# A nanobody against an archaeal KH domain protein

A phenylalanine on a short helix lies in the middle of this site, between the edge of a β-strand and a longer helix rich in charged residues. The target is a K Homology (KH) domain-containing protein from Archaea. The structures and binding effects described here were computed, not measured.

Target: MHGVFTVIIPKDRIGVLIGVNGSVKETIEEKLGVKLTIDSSDGVVSIALAKSPEEGGDPASLFKARDVVLAIGRGFSPDRAFKLFEEDTVLSIIHLEDFIGKNVNDLVRVRARLIGTGGKTRRIIEENAHVLVSVYGDTVAIIGDPQDVEAAKEAVIRLITGSPHSAVYRMLDEYARKRKAGKFVPGFKT

Starting nanobody: QVQLVESGGGSVQAGGSLRLSCAASGYTSSIRVMAWFRQAPGKGDERVAVIDVSTGVTNYADSVKGRFTISQDNAKNTVYLQMNSLKPEDTALYYCASISSLSTTIRIENWGQGTQVTVSS

Predicted complex (target, then binder):
């Protein structure tokens, strides 16, 4: 075993991380060239390179594996967490209690603001910033390209701190327009 | 990298006022959110007020709405908590915290040491 990260995920997410007959664990291990050692009793996950760098192991895979494990721990399904296998895809985690304290009613209120009626707010963030969003427990997790994740982080922080939804939606709409113009015709900007 | 120092605490009679200050130093351009917390004897931490220093939007605990006001002076890198109509139940250690939006994990990165507020009946 070469290089080791240790992370903790909620115990009720361990089954999702392992998958049917270990299929999710094995997919992560095969795709990234890592070994996962999972302690179901306390939610501790140890992540190590399967091969040394001299044997062809890629040390960057430890960081990717950590992020995939954390994404599953923060409520992403394996299929959505596997977007992190793509180059230039990152994970951001926002801790709600740090903004609002440990009051349960405040947590419920802020989570409701982030999801919106019928999931509308989360869907607008995902569609306009081109990210995946998971609201799980006391965290919001975001997966996407670095620039897209920064736009989504801005939207989420404004909602947590009390900005009106209309202002956040305008910011996201502007981002989506700018992104479309830049992504669709990069050489068009002189 | 960011250091937070509170001041302005003290003893006051019920109905009185105090103004707390939280002076930030170091890499202050990284700060996105400033918050005031308090811890009363034998109780857990309560977030009292928060300000998004980028947008100016504020939020308050229900227990202090209408009595406390959080504000900022960006020229001095200082956040204030104006506490009016103080009650004995406001007696606590008050401390500030900062959150940066620069990292991939967004959480409180810095805490002040706190300033004591005591409200006597």
């Amino acid at each position: 075993m070469h290089g080791v990260f240790t992370v903790i995920i909620p115990k009720d997410r361990i089954g999702v991380l392992i998958g049917v007959n270990g299929s999710v664990k094995e997919t992560i291990e095969e795709k990234l060239g890592v070994k996962l050692t999972i302690d179901s009793s306390d939610g501790v996950v140890s992540i190590a390179l399967a091969k040394s760098p001299e044997e062809g192991g890629d040390p960057a895979s430890l960081f990717k594996a950590r992020d995939v494990v954390l994404a599953i721990g923060r409520g992403f399904s394996p299929d959505r967490a596997f977007k992190l296998f793509e180059e230039d895809t990152v994970l951001s985690i926002i801790h709600l209690e740090d903004f609002i304290g440990k009051n349960v009613n405040d947590l419920v209120r802020v989570r409701a603001r982030l999801i919106g009626t019928g999931g509308k707010t989360r869907r607008i963030i995902e569609e306009n910033a081109h990210v995946l969003v998971s609201v799980y427990g006391d965290t919001v997790a975001i997966i996407g390209d670095p620039q897209d994740v920064e736009a989504a982080k801005e939207a989420v922080i404004r909602l947590i701190t009390g900005s009106p939804h209309s202002a956040v939606y305008r910011m996201l709409d502007e981002y989506a327009r700018k992104r479309k113009a830049g992504k669709f015709v990069p050489g068009f900007k002189t | 990298q960011v250091q937070l120092v509170e001041s302005g605490g003290g003893s006051v009679q019920a109905g009185g006022s105090l103004r707390l200050s939280c002076a930030a130093s170091g890499y202050t351009s990284s700060i996105r959110v400033m918050a005031w917390f308090r811890q009363a004897p034998g109780k857990g931490d309560e977030r009292v007020a928060v300000i998004d220093v980028s947008t100016g939007v504020t939020n308050y605990a229900d227990s202090v709405k209408g009595r406390f006001t959080i504000s900022q002076d960006n020229a001095k890198n200082t956040v204030y908590l104006q506490m009016n109509s103080l009650k004995p139940e406001d007696t606590a250690l008050y401390y500030c915290a900062s959150i940066s939006s620069l990292s991939t994990t967004i959480r409180i990165e810095n805490w002040g040491q706190g300033t004591q507020v005591t409200v006597s009946s």

Numbering runs sequentially along each chain and follows no antibody scheme. At the start, the nanobody's CDR3 paired backbone to backbone with target I93 and H95. Binder V33, I99 and I106 surrounded that phenylalanine, target F99, while CDR1 and CDR2 met the longer helix.

## The edges of the site

The first design combined N59L in CDR2 with I108K in CDR3, and the modelled interaction got much weaker. Binder N59 had only grazed target T161 and G162, while I108 had rested against target D98. Lysine might seem a natural partner for that aspartate, but no reliable complex emerged.

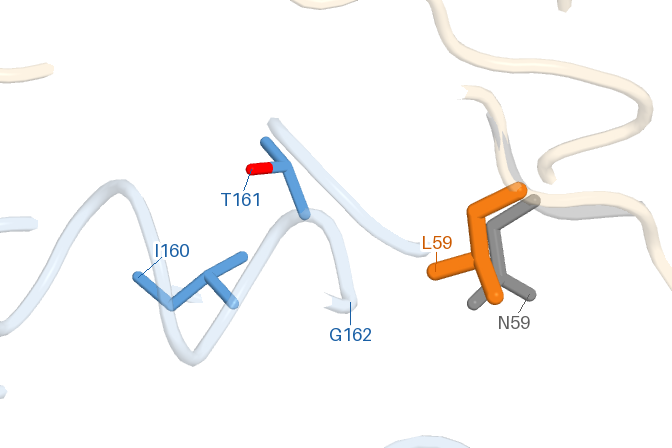
Binder N59L near target I160, T161 and G162, with the old side chain gray, the new one orange and target residues blue. Each close-up shows one of several predicted models, with close polar atoms joined by dashes; the discussion ignores those that don't recur across predictions.

With S54K in CDR2 and T104P in CDR3, the nanobody was expected to be a stronger binder. S54 had lacked a steady partner, whereas lysine formed a salt bridge with target E154, despite the nearby positive R158. Proline kept the backbone hydrogen bonds to target S92 and I93, and may have stiffened the loop. Either change could have helped, and both were carried forward in the best design so far.

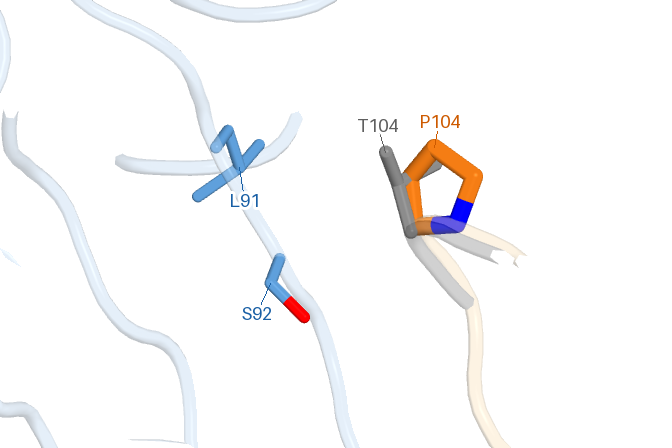
Binder T104P beside target L91 and S92.

## Around target F99

Pairing T55S in CDR2 with I99Y in CDR3 weakened the modelled interaction sharply. Binder T55 had leaned on target R158, and I99 on D98 and F99. Serine removes a methyl group and tyrosine adds a large ring, but the resulting placement was too uncertain to show which mattered.

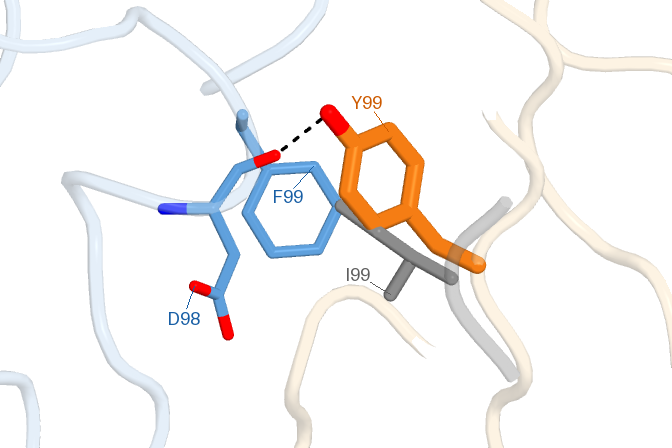
Binder I99Y with target D98 and F99.

R32K in CDR1, together with I99R, gave a much weaker predicted binder. Binder R32 had formed a salt bridge with target E154 and lain against I157. Lysine keeps the charge but has less reach, and arginine at 99 replaces a hydrophobic neighbor of target F99 with a charged one. No dependable pose was found.

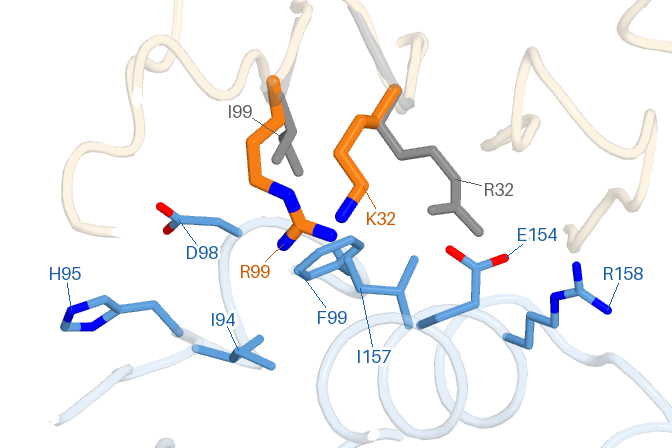
Binder R32K and I99R, overlaid on the earlier pose, with target D98, F99, E154 and I157.

After V33W in CDR1 and R107T in CDR3, the modelled interaction was far weaker, and the docking uncertain. Binder V33 had touched target F99, where tryptophan may be too bulky. In the best design so far, R107 lay against target H95 and formed a salt bridge with D98, which threonine cannot do.

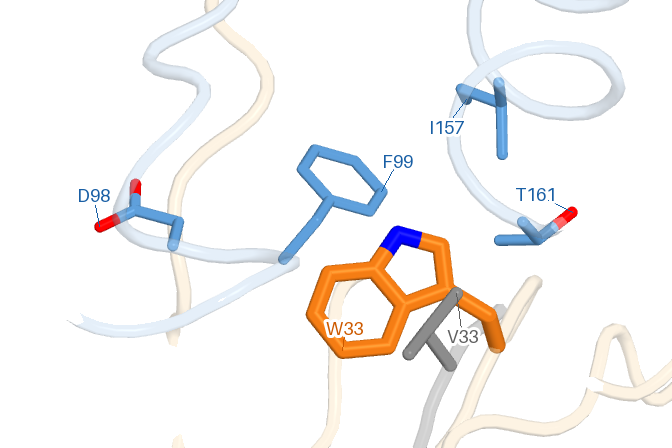
Binder V33W with target D98, F99, I157 and T161.

The CDR3 changes I106V and R107F also produced a much weaker predicted binder. The side chain of binder I106 had sat among target I94, F99 and K153. Valine would fill less of that space, and phenylalanine would forfeit the charge pairing with target D98, though the model gave no trustworthy pose to check this.

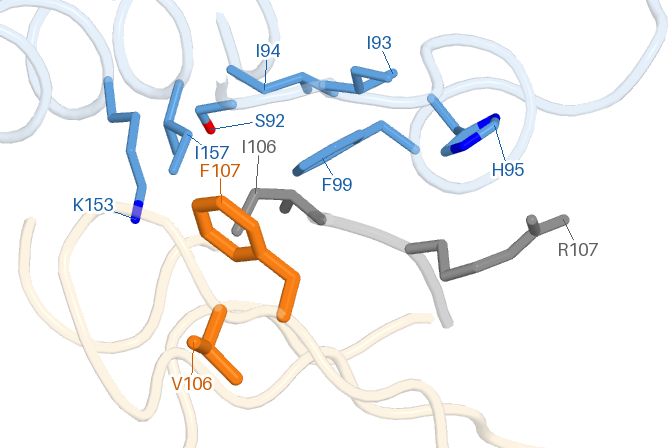
Binder I106V and R107F, overlaid on the earlier pose, with target I94, H95, F99 and K153.

A design carrying V33N and I99W was expected to bind far more weakly, and could not be placed reliably. It altered both CDR residues at once beside target F99, making one polar and the other much larger. Compact hydrophobic side chains may suit this ring better.

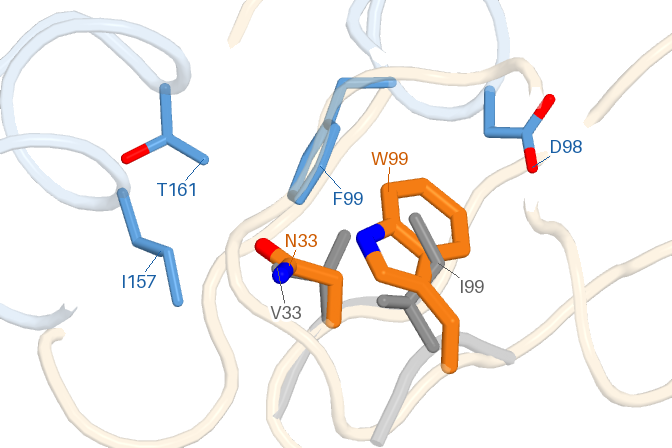
Binder V33N and I99W, overlaid on the earlier pose, with target D98 and F99.

## The strand edge and the longer helix

I106L and I108R made the modelled interaction much weaker. Leucine kept the side-chain contacts and reached target I157, and arginine added a hydrogen bond to the backbone of target D98. However, position 106 lost its backbone pairing with target I93 and H95. In CDR2, D52 lost its hydrogen bond to target T161, and V57 left G162. The local gains apparently could not offset these losses.

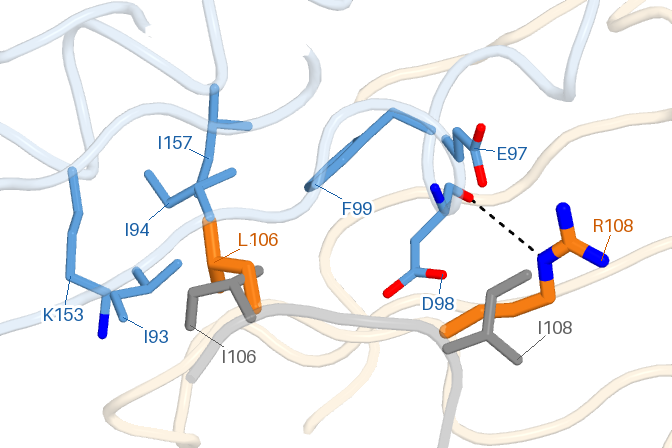
Binder I106L and I108R with target I93, I94, D98, F99 and I157.

When I106L came with R107Y instead, predicted binding again fell steeply, this time without a credible pose. Tyrosine cannot form a salt bridge with target D98. Leucine also lacks isoleucine's β-branching, which favors strand conformations, though it was never tested alone.

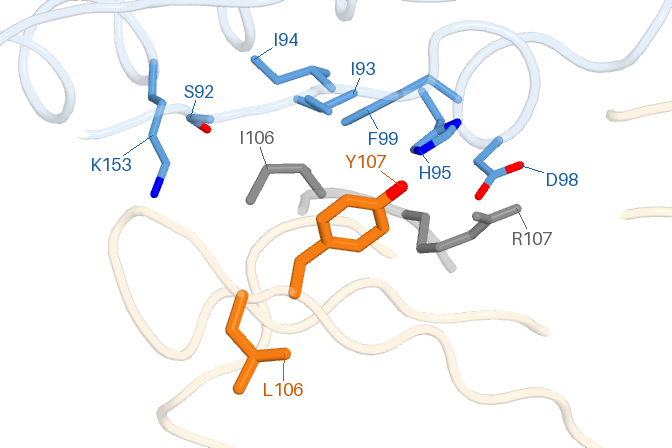
Binder I106L and R107Y, overlaid on the earlier pose, with target I93, H95, D98 and F99.

For P104R with I106T, the expectation was a much weaker binder. Arginine gained a salt bridge with target D67 and a hydrogen bond to the backbone of L91, but approached the positive R66. Threonine preserved the strand pairing yet lost contact with target K153, and binder D52 lost its hydrogen bond to T161. Keeping the backbone pairing was evidently not enough.

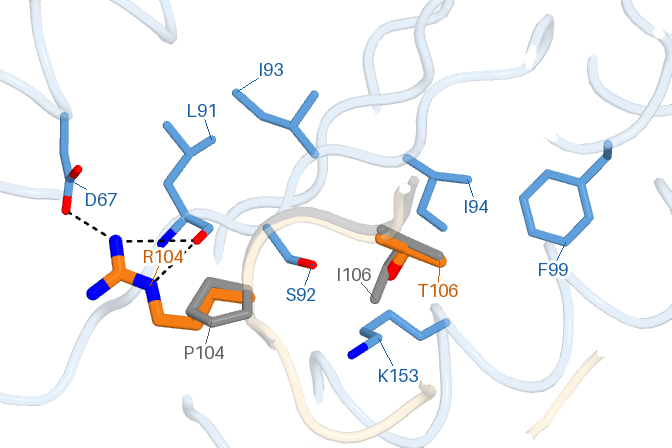
Binder P104R and I106T with target D67, L91, I94, F99 and K153.

K54D and P104G left the modelled interaction far weaker. Aspartate had no steady partner, so the salt bridge with target E154 disappeared. Glycine retained the backbone bonds to target S92 and I93, but probably loosened the loop. Charge, flexibility or both could account for the decline.

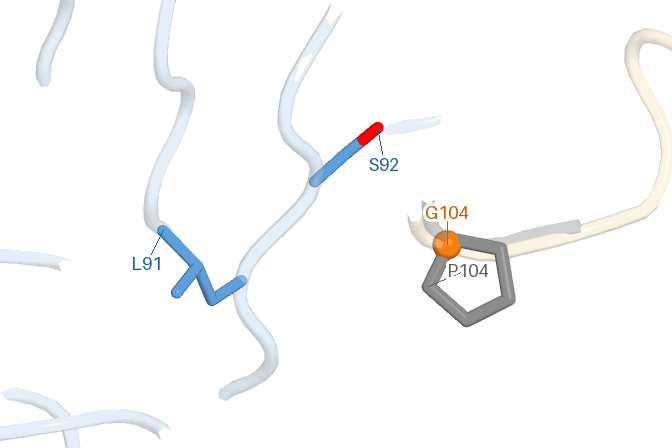
Binder P104G beside target L91 and S92.

Next came R32K with D52N, expected to be a much weaker binder. Binder R32 had paired with target E154, and D52 had hydrogen-bonded to T161. Both replacements are conservative, yet they alter hydrogen-bond geometry, and asparagine removes a charge. The predicted arrangement was unreliable, leaving the cause open.

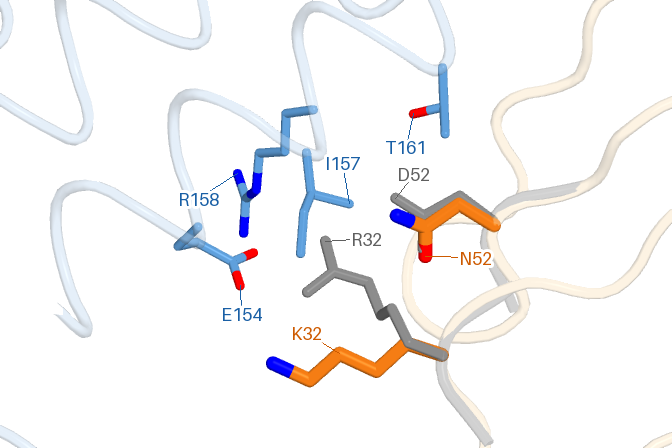
Binder R32K and D52N, overlaid on the earlier pose, with target E154, I157, R158 and T161.

I106M and R107K greatly weakened the modelled interaction. Methionine remained hydrophobic and lysine positive, but no convincing complex formed. The spaces beside target I94 and H95 may depend on side-chain shape as well as chemical class.

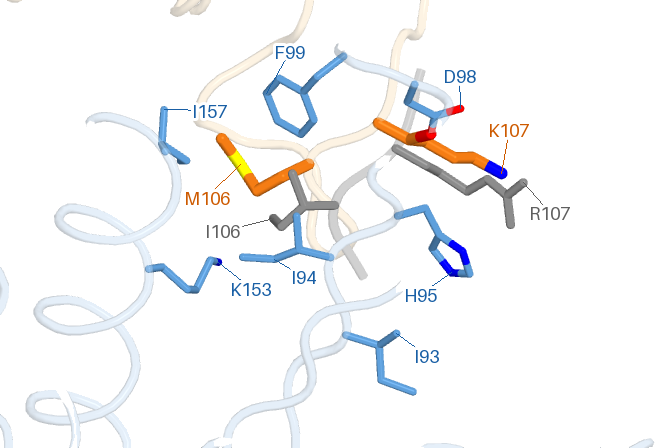
Binder I106M and R107K with target I94, H95, D98 and F99.

Combining S101H with R107A in CDR3 gave a far weaker predicted binder with no settled pose. Binder S101 had bonded to target K153 through its backbone, which histidine could in principle also do. Alanine, however, removes most of the side chain that had met target H95 and D98.

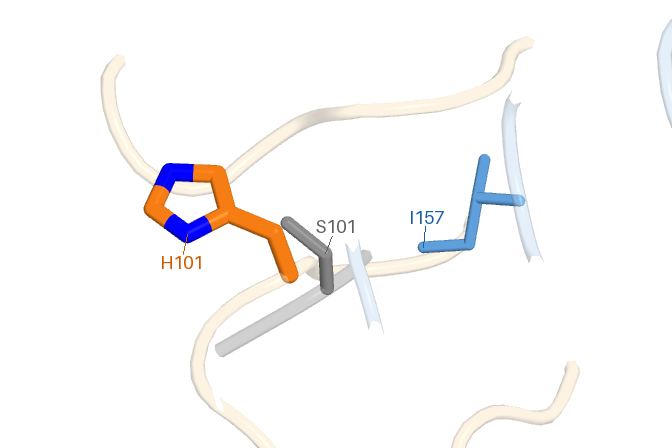
Binder S101H near target I157.

With L102F and I108F, both in CDR3, the modelled interaction became much weaker. Binder L102 had only brushed target K153, and I108 had lain against D98. The rings may have crowded the loop, but the pose was too doubtful to say.

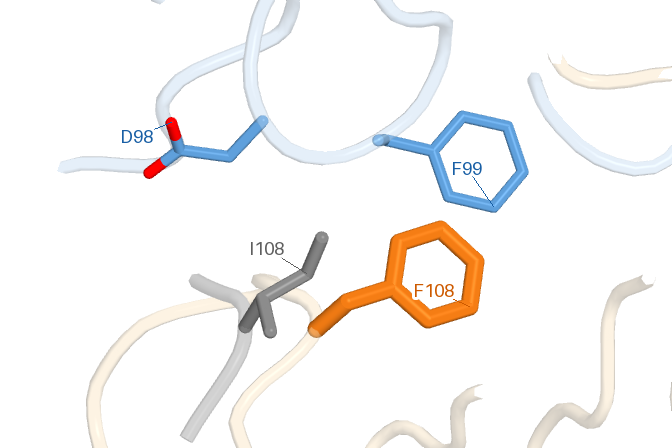
Binder I108F with target D98 and F99.

## The end of the helix and target H95

V57G in CDR2 and T105D in CDR3 made the modelled interaction stronger. Binder T105 had only skimmed the target strand, whereas aspartate hydrogen-bonded to H95. Glycine gave up valine's contact with target G162, but neighboring T58 gained a backbone hydrogen bond with T161, and binder R47 and V50 now reached target F99. Removing the side chain may have let CDR2 settle closer. Both changes were kept, and their contributions could not be separated.

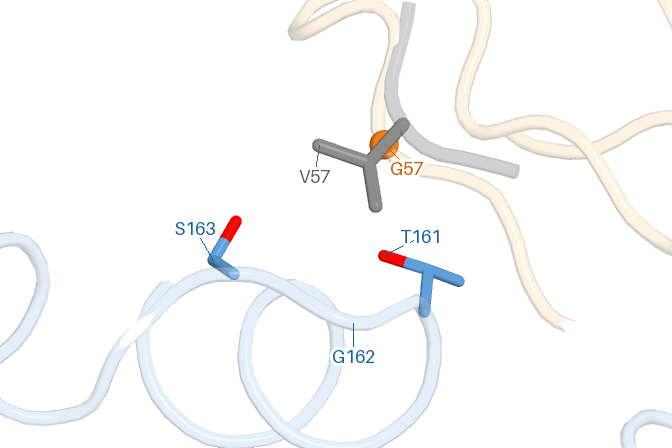
Binder V57G with target T161, G162 and S163.

## What the site asks of a binder

The best design overall carried S54K, V57G, T104P and T105D. It had a confidently modelled interface and was expected to be a much stronger binder than the starting nanobody.

Final nanobody: QVQLVESGGGSVQAGGSLRLSCAASGYTSSIRVMAWFRQAPGKGDERVAVIDVKTGGTNYADSVKGRFTISQDNAKNTVYLQMNSLKPEDTALYYCASISSLSPDIRIENWGQGTQVTVSS

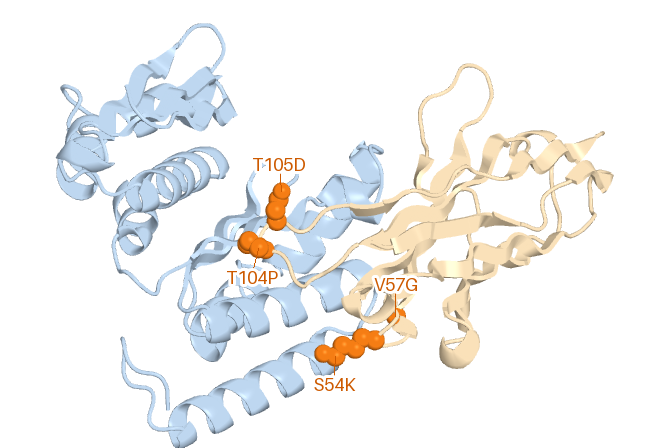
The final complex, with the target pale blue, the binder pale orange and side chains that differ from the start as orange spheres.

Because changes came in pairs, preferences at single positions remain inferences. The predictions favor a CDR3 that pairs with the target strand at I93 and H95, with proline at binder 104, aspartate at 105, isoleucine at 106 and arginine at 107. Around target F99 and D98, they favor compact hydrophobic side chains at binder 33, 99 and 108. Along the longer helix, they favor positive R32 and K54 facing target E154, with D52 bonding to target T161 and glycine at binder 57.

They argue against bulky aromatics around target F99, an acidic residue at binder 54, and new charge pairs that come at the cost of existing contacts. Every design that replaced binder I99, I106, R107 or I108 was predicted to bind far more weakly, even when the substitution looked conservative.